Ranking nanobody variants against a hemerythrin-like protein

A phenylalanine near the end of a target helix sat among several side chains of the starting nanobody, next to a run of acidic residues. The target was a hemerythrin-like domain-containing protein from Actinomycetes. Nothing here was measured; all structures and binding effects were computed.

The target sequence was: MTETPIDVVDELTADHRAALELLDEVIFSSDPQHRRDTVNTAIAEVVRHTVAEKVYLHPSMQSHLPDGDEAVQHDIAEHALLEQVMKDLGQVEVRDPEFHRLVEAMRKALREHAEHQEHHRFPHLREHVPAEELARLHAQVTHAKQAAPTRPHRDAPHAEPLHKTVDPGAGMVDRLRERLTARAHDDIDPEAIDQP

The starting nanobody was: EVQLVESGGGLVQPGRSLTLSCAASGFTISDYSMTWYRQAPGKQRELVAFIGSVRIYYADSVKGRFTISRDNAKNSIYLQMNSLRPEDTALYYCAALRLTGYDDNVPDKYWGQGTQVTVSS

A model of the two together, with the target as the first chain:
Amino acid sequence: MTETPIDVVDELTADHRAALELLDEVIFSSDPQHRRDTVNTAIAEVVRHTVAEKVYLHPSMQSHLPDGDEAVQHDIAEHALLEQVMKDLGQVEVRDPEFHRLVEAMRKALREHAEHQEHHRFPHLREHVPAEELARLHAQVTHAKQAAPTRPHRDAPHAEPLHKTVDPGAGMVDRLRERLTARAHDDIDPEAIDQP
Amino acid sequence: EVQLVESGGGLVQPGRSLTLSCAASGFTISDYSMTWYRQAPGKQRELVAFIGSVRIYYADSVKGRFTISRDNAKNSIYLQMNSLRPEDTALYYCAALRLTGYDDNVPDKYWGQGTQVTVSS
């Protein structure tokens, strides 16, 4: 089939683009309401992305990569760095000069994360993880995202965006992570080995 | 030499349409977020529309009337402006922000010179 089977690597790569483009949108905007809402959307996208990696991708990395444990530890450290910047963003007002600096810092940290994954981690995964498993992980991640949309979309045009389901501010990142992690564990399907 | 060159502006009557073009040289637009801004005299610059690889955004003031599009083969973006109103009168600029690469010492953002759109009877 030359119509490329979409796998989890493709989906996570698309996540990087979506989040970076949200941050670019903030950088271009002069409307304080648009800047705040769009940053909060970007934070929700990044938290959803990193939870998906922790819940679905990291176990597969540990099972299939020669240095899977070290790779997972590296990803966790990168996630912690991103989380700290996002928490700092939640504490500053849009009109504060610090807001722009933190948006740029988040953008830089996310670009570094994306570059490391896309140029090394993801090609490495495709070398070591069976294609059927990458496709199954894609289905699991897609299912989880449909239950936690970051924006209104065709399937649920009136669903409340993820960032609006929790209180804003510094606690937003932790509450989003906790909520998404709990939901993902409830939805985990033990299909990894037995799935055709 | 990176350049963004806008064209297609002019004087038009209310209710008419225009298509703006922004041609890029010195870089490949598929690697960039692209945007249209406008600025009327004495007003702040307003983000009109944004196009990335996966996202499109429109300001509420133009939503449903304007359409941004990308043509990678021509290395250009476009703004189709329908049902034009006098309040759309402004100098329209395109801008690009680099999506890839990690180098804080290289400018990430480029601007065009602008093309004037005037909507008047």

Numbering ran sequentially along each chain, following no antibody scheme. Every replacement was made in the nanobody, on the best variant so far, called the working design.

Round 1, Tyr57→Ile in CDR2, gave a large predicted loss. Tyrosine had rested against the target's Glu25 and His34, and with isoleucine the nanobody could not be placed reliably. A shorter, branched side chain probably could not stand in for the ring.

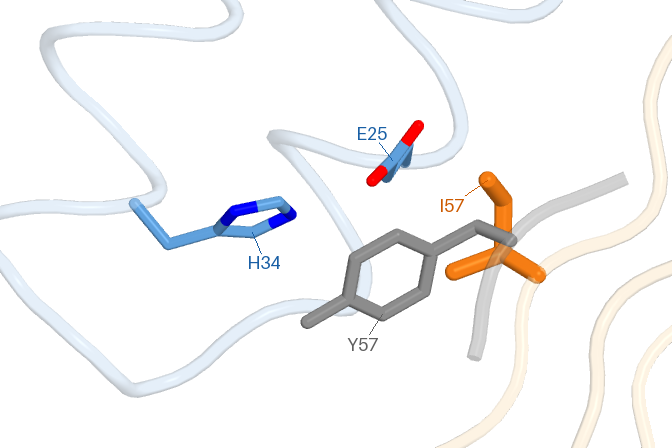
Tyr57→Ile beside Glu25 and His34, with the old side chain gray, the new one orange and target residues blue. In every panel, a dashed line is a polar contact in that particular model; the description keeps to bonds found in a majority of the models.

Round 2 combined Gly52→Glu with Tyr57→Arg, and predicted affinity was far lower. Gly52 had only grazed the target's Glu21, and no dependable binding geometry emerged for the variant. Acid beside acid may have been unfavorable, but the ring at 57 was gone too.

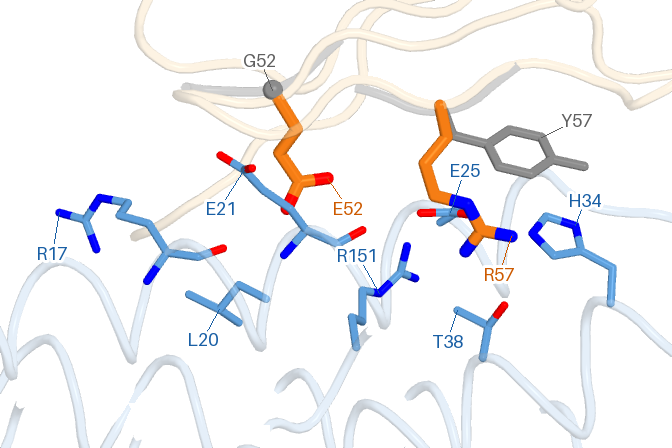
Gly52→Glu and Tyr57→Arg, overlaid on the earlier pose, near target Glu21, Glu25 and His34.

In round 3, Gly52→Ala and Thr100→His made a much poorer predicted binder. The original residues had brushed the target's Glu21 and Arg17, respectively, and the variant's placement was uncertain. Position 52 may have needed glycine's small size, though neither change was tried alone.

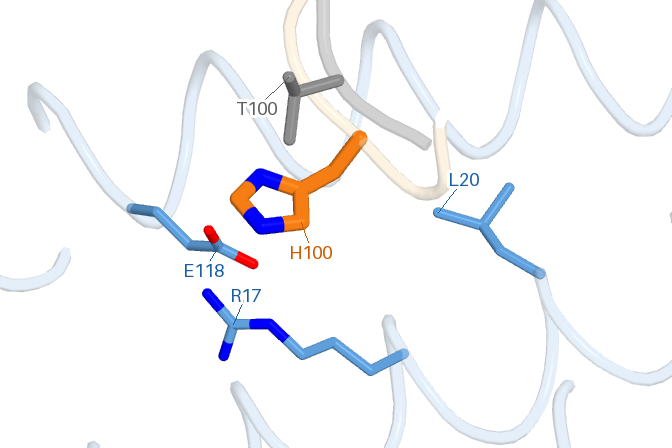
Thr100→His near target Arg17, Leu20 and Glu118.

Round 4, Leu99→Gln in CDR3, brought a predicted gain. Leucine had leaned on the target's Glu21, whereas glutamine lay lightly among Arg17, Glu21, Asp24 and Arg111. A polar amide plausibly suited those charged neighbors better than a hydrocarbon. This became the working design.

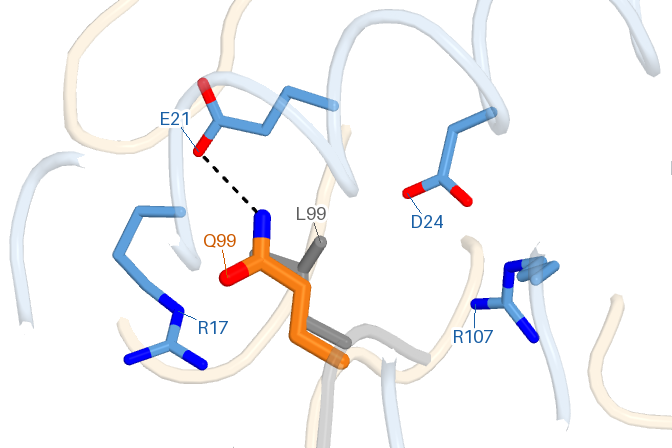
Leu99→Gln near target Arg17, Glu21 and Asp24.

Round 5 paired Arg55→Tyr with Gln99→Arg, for a large predicted loss. In CDR2, Arg55 had contacted the target's Glu21 and Leu22 and formed a salt bridge with Glu25. The variant had no trustworthy pose. Losing that bridge could have hurt, as could putting a positive charge near the target's arginines.

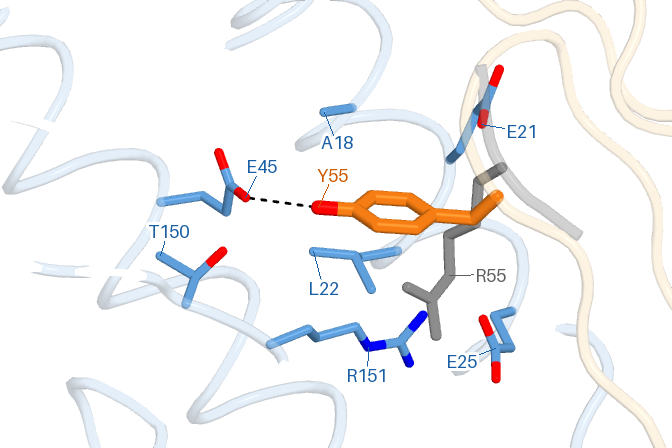
Arg55→Tyr near target Glu21, Leu22, Glu25 and Arg151.

Round 6, Tyr102→Ser in CDR3, left predicted affinity about the same. The ring had lain against the target's Arg111, while serine merely skimmed Arg111, Glu112 and Glu115. That packing apparently added little, and the working design kept its tyrosine.

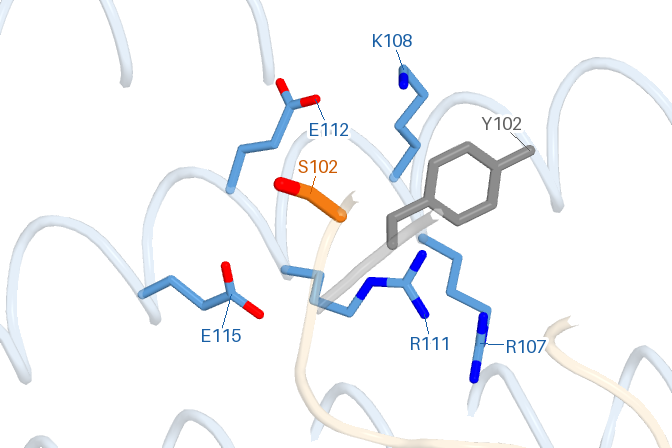
Tyr102→Ser near target Arg111, Glu112 and Glu115.

With Gln99→Leu and Lys109→Leu in round 7, predicted affinity was far lower. Leu99 settled against the target's Leu20 and Glu21, and position 109 still touched its Phe28. Undoing round 4 probably contributed, but the contacts did not explain so large a drop.

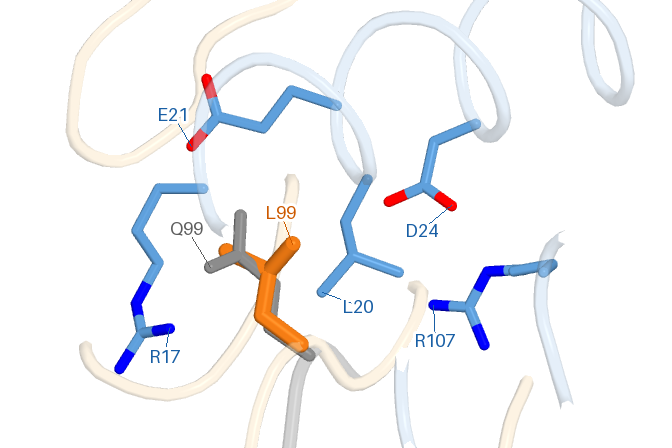
Gln99→Leu near target Leu20, Glu21 and Asp24.

Round 8, Arg55→Trp with Asp104→Asn, produced a poorer predicted binder. Tryptophan kept the backbone hydrogen bond to the target's Glu21 and added contacts with Ala18 and Arg151, but gave up the Glu25 salt bridge. Position 104 had no lasting contact either way, so the lost charge pair was the likelier cause.

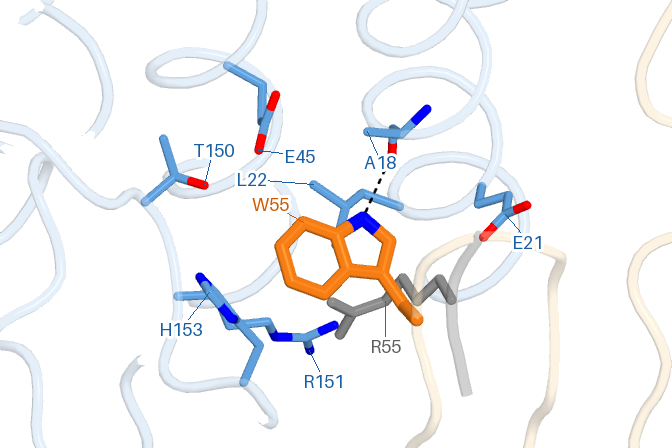
Arg55→Trp near target Ala18, Glu21, Leu22 and Arg151.

Round 9 introduced Ser33→Thr in CDR1 and Ser53→Asn in CDR2, and the predicted loss was large. Threonine preserved the hydrogen bond to the target's Asp24, but asparagine held Glu21 through its backbone alone, where serine had also used its side chain. The nanobody's Arg45 lost its bond to target Ser30, and its Phe50 came away from Glu21 and Asp24, suggesting that added bulk shifted the fit.

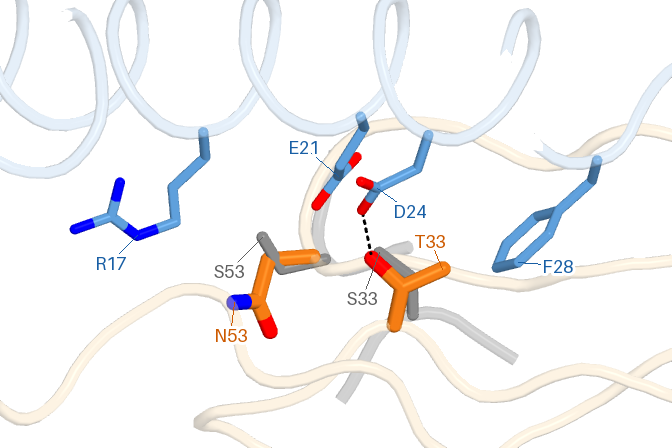
Ser33→Thr and Ser53→Asn near target Glu21 and Asp24.

In round 10, Gly101→Leu and Lys109→Met made a better predicted binder. Leucine traded glycine's backbone hydrogen bond to the target's Arg111 for packing against Arg111 and Glu115, while the backbone of the nanobody's Thr100 picked up a bond to Arg111. Methionine, like lysine, lay against target Phe28, perhaps as a more comfortable nonpolar partner. Their effects were not separated, and both entered the working design.

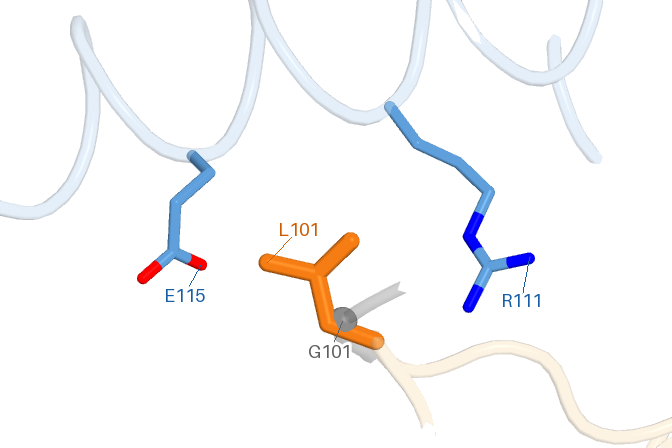
Gly101→Leu near target Arg111 and Glu115.

Round 11 tried Arg55→Trp with Tyr57→Leu, and predicted affinity was much lower. No convincing complex was modelled. Both original side chains had engaged the target's Glu25, one by charge and one by packing, so the pair probably stripped away that hold.

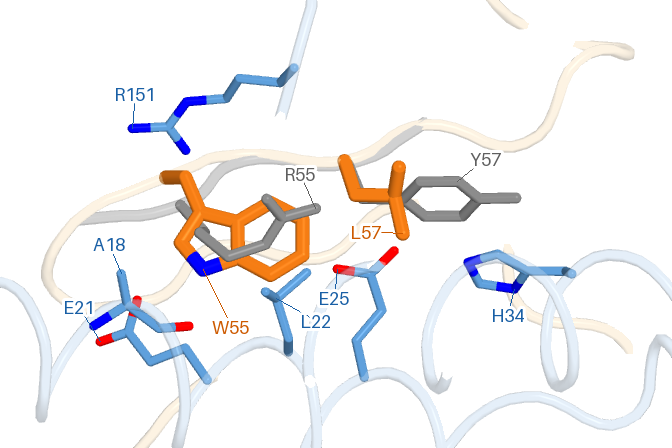
Arg55→Trp and Tyr57→Leu, overlaid on the earlier pose, near target Glu21, Glu25 and His34.

Round 12, Arg98→Gln in CDR3, gave a predicted loss. The backbone hydrogen bond to the target's Arg107 survived, and the nanobody's Leu101 even gained one to Arg111. These contacts left the result unexplained.

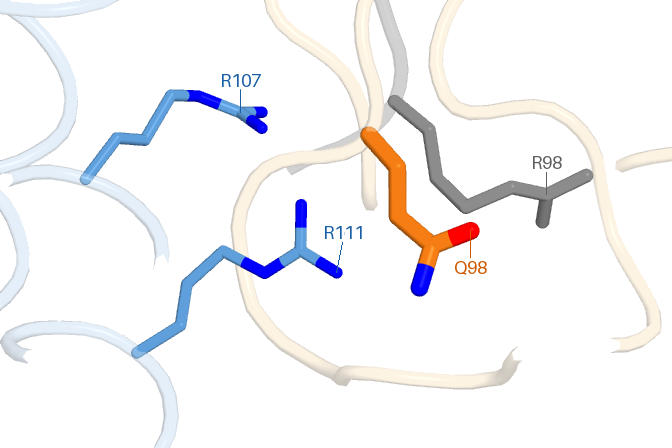
Arg98→Gln near target Arg107 and Arg111.

After Val54→Tyr in round 13, predicted affinity was lower. Valine had nestled against the target's Arg17 and Ala18, whereas tyrosine spread across Ala14, Arg17 and Glu21. The nanobody's Ser53 and Gln99 each lost a hydrogen bond to Glu21, so the larger ring seemed to disturb that network.

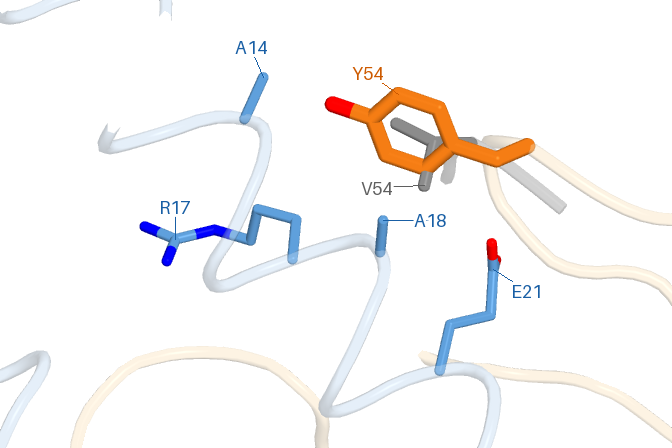
Val54→Tyr near target Ala14, Arg17, Ala18 and Glu21.

Round 14 joined Gln99→Met to Leu101→Pro and yielded a poorer predicted binder. Methionine still touched the target's Glu21 but lacked glutamine's hydrogen bond, and proline kept contact with Glu115 while losing Arg111. Either could have been responsible.

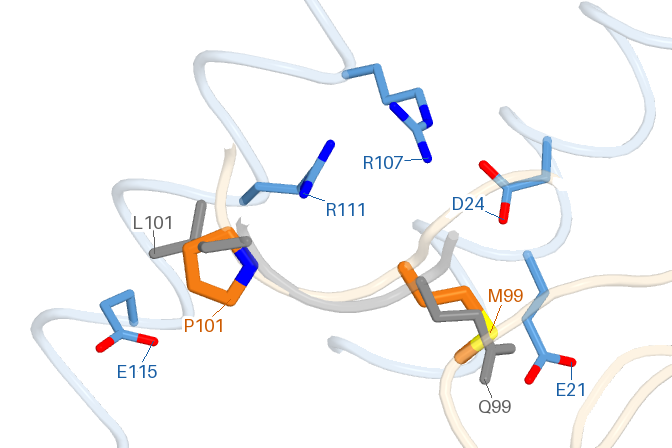
Gln99→Met and Leu101→Pro near target Glu21, Arg111 and Glu115.

Round 15, Tyr57→Val, brought a large predicted loss. Valine reached the target's Glu25 but not His34, and the nanobody's Leu47 parted from target Ser29. Together with round 1, this suggested that tyrosine's long, flat side chain was needed to span both partners.

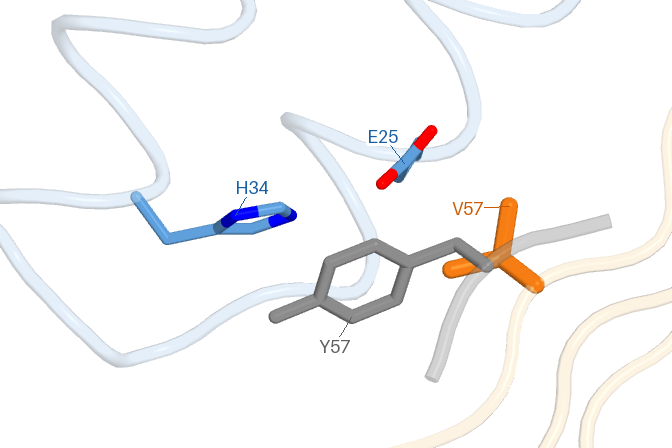
Tyr57→Val near target Glu25 and His34.

In round 16, Tyr57→Ile and Leu101→Gln made a far poorer predicted binder. The pose was too uncertain for new contacts to be read. Isoleucine alone had done similar harm in round 1, so this said little about glutamine at 101.

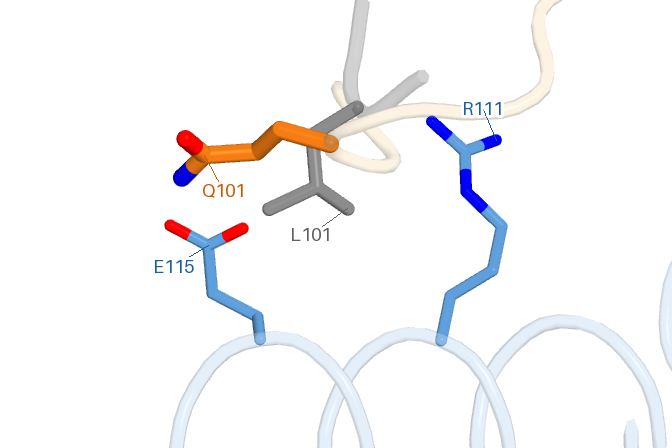
Leu101→Gln near target Arg111 and Glu115.

Round 17 combined Phe50→Trp and Ser53→Arg, with a steep predicted loss. Phe50 had lain across the target's Glu21, Asp24, Glu25 and Phe28, and Ser53 had bonded to Glu21. The variant found no reliable placement, perhaps because larger side chains crowded the middle of the interface.

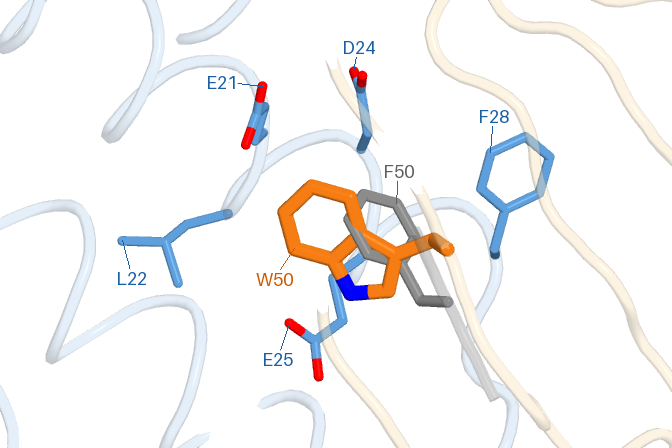
Phe50→Trp near target Glu21, Asp24, Glu25 and Phe28.

With Leu101→Gln and Tyr102→Ser in round 18, predicted affinity was higher. Position 101 exchanged its packing for a backbone hydrogen bond to the target's Glu115. Ser102 made no persistent contact, and the nanobody's Thr100 lost its bond to Arg111. A more polar loop may have suited this charged patch. Serine alone had been neutral in round 6, which hinted at glutamine as the cause, though the loop had changed since. Both replacements were kept.

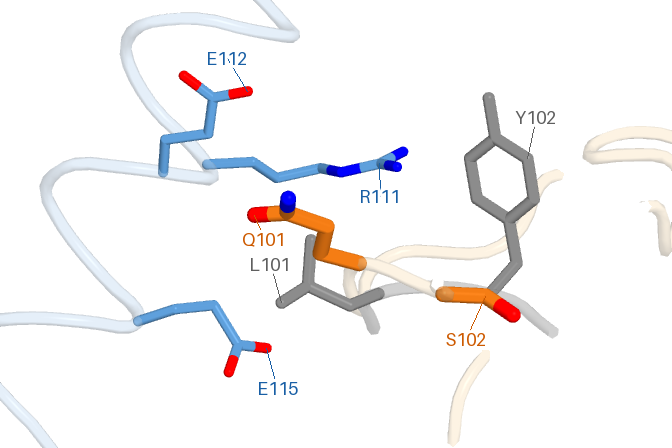
Leu101→Gln and Tyr102→Ser near target Arg111, Glu112 and Glu115.

That variant ranked best overall, differing from the start by Leu99→Gln, Gly101→Gln, Tyr102→Ser and Lys109→Met, all in CDR3. It was a far better predicted binder than the start, although its interface was modelled with only moderate confidence.

Its sequence was: EVQLVESGGGLVQPGRSLTLSCAASGFTISDYSMTWYRQAPGKQRELVAFIGSVRIYYADSVKGRFTISRDNAKNSIYLQMNSLRPEDTALYYCAALRQTQSDDNVPDMYWGQGTQVTVSS

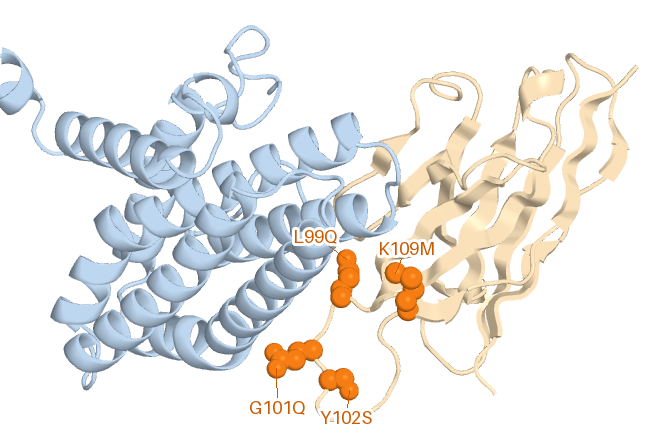
The whole final complex, with the target pale blue, the nanobody pale orange and side chains that differ from the start as orange spheres.

The predictions favored a binder that met the target's acidic helix with closely fitted polar groups. The nanobody's Ser53 and Gln99, with the backbone of residues 53 to 55, hydrogen-bonded to target Glu21. Its Ser33 bonded to Asp24, its positive Arg55 paired with Glu25, and its aromatic Tyr57 spanned Glu25 and His34.

The target's Phe28 was enclosed by the nanobody's Thr35, Tyr37, Leu47, Phe50, Leu97 and Met109, a largely nonpolar group, most of which was never varied. On the other helix, target Arg107, Arg111 and Glu115 were met by the Arg98 backbone, acidic Asp108 and the Gln101 backbone. There the predictions favored keeping arginine at 98 and a polar pair at 101 and 102.

They weighed most clearly against branched aliphatic residues at nanobody position 57, and also against a bulky ring at 54. On the less direct evidence of paired replacements, they disfavored aromatics at 55 and larger side chains at 33, 50, 52 and 53. Extra packing was generally a poor predicted trade for a hydrogen bond to the target's Glu21 or the salt bridge to its Glu25.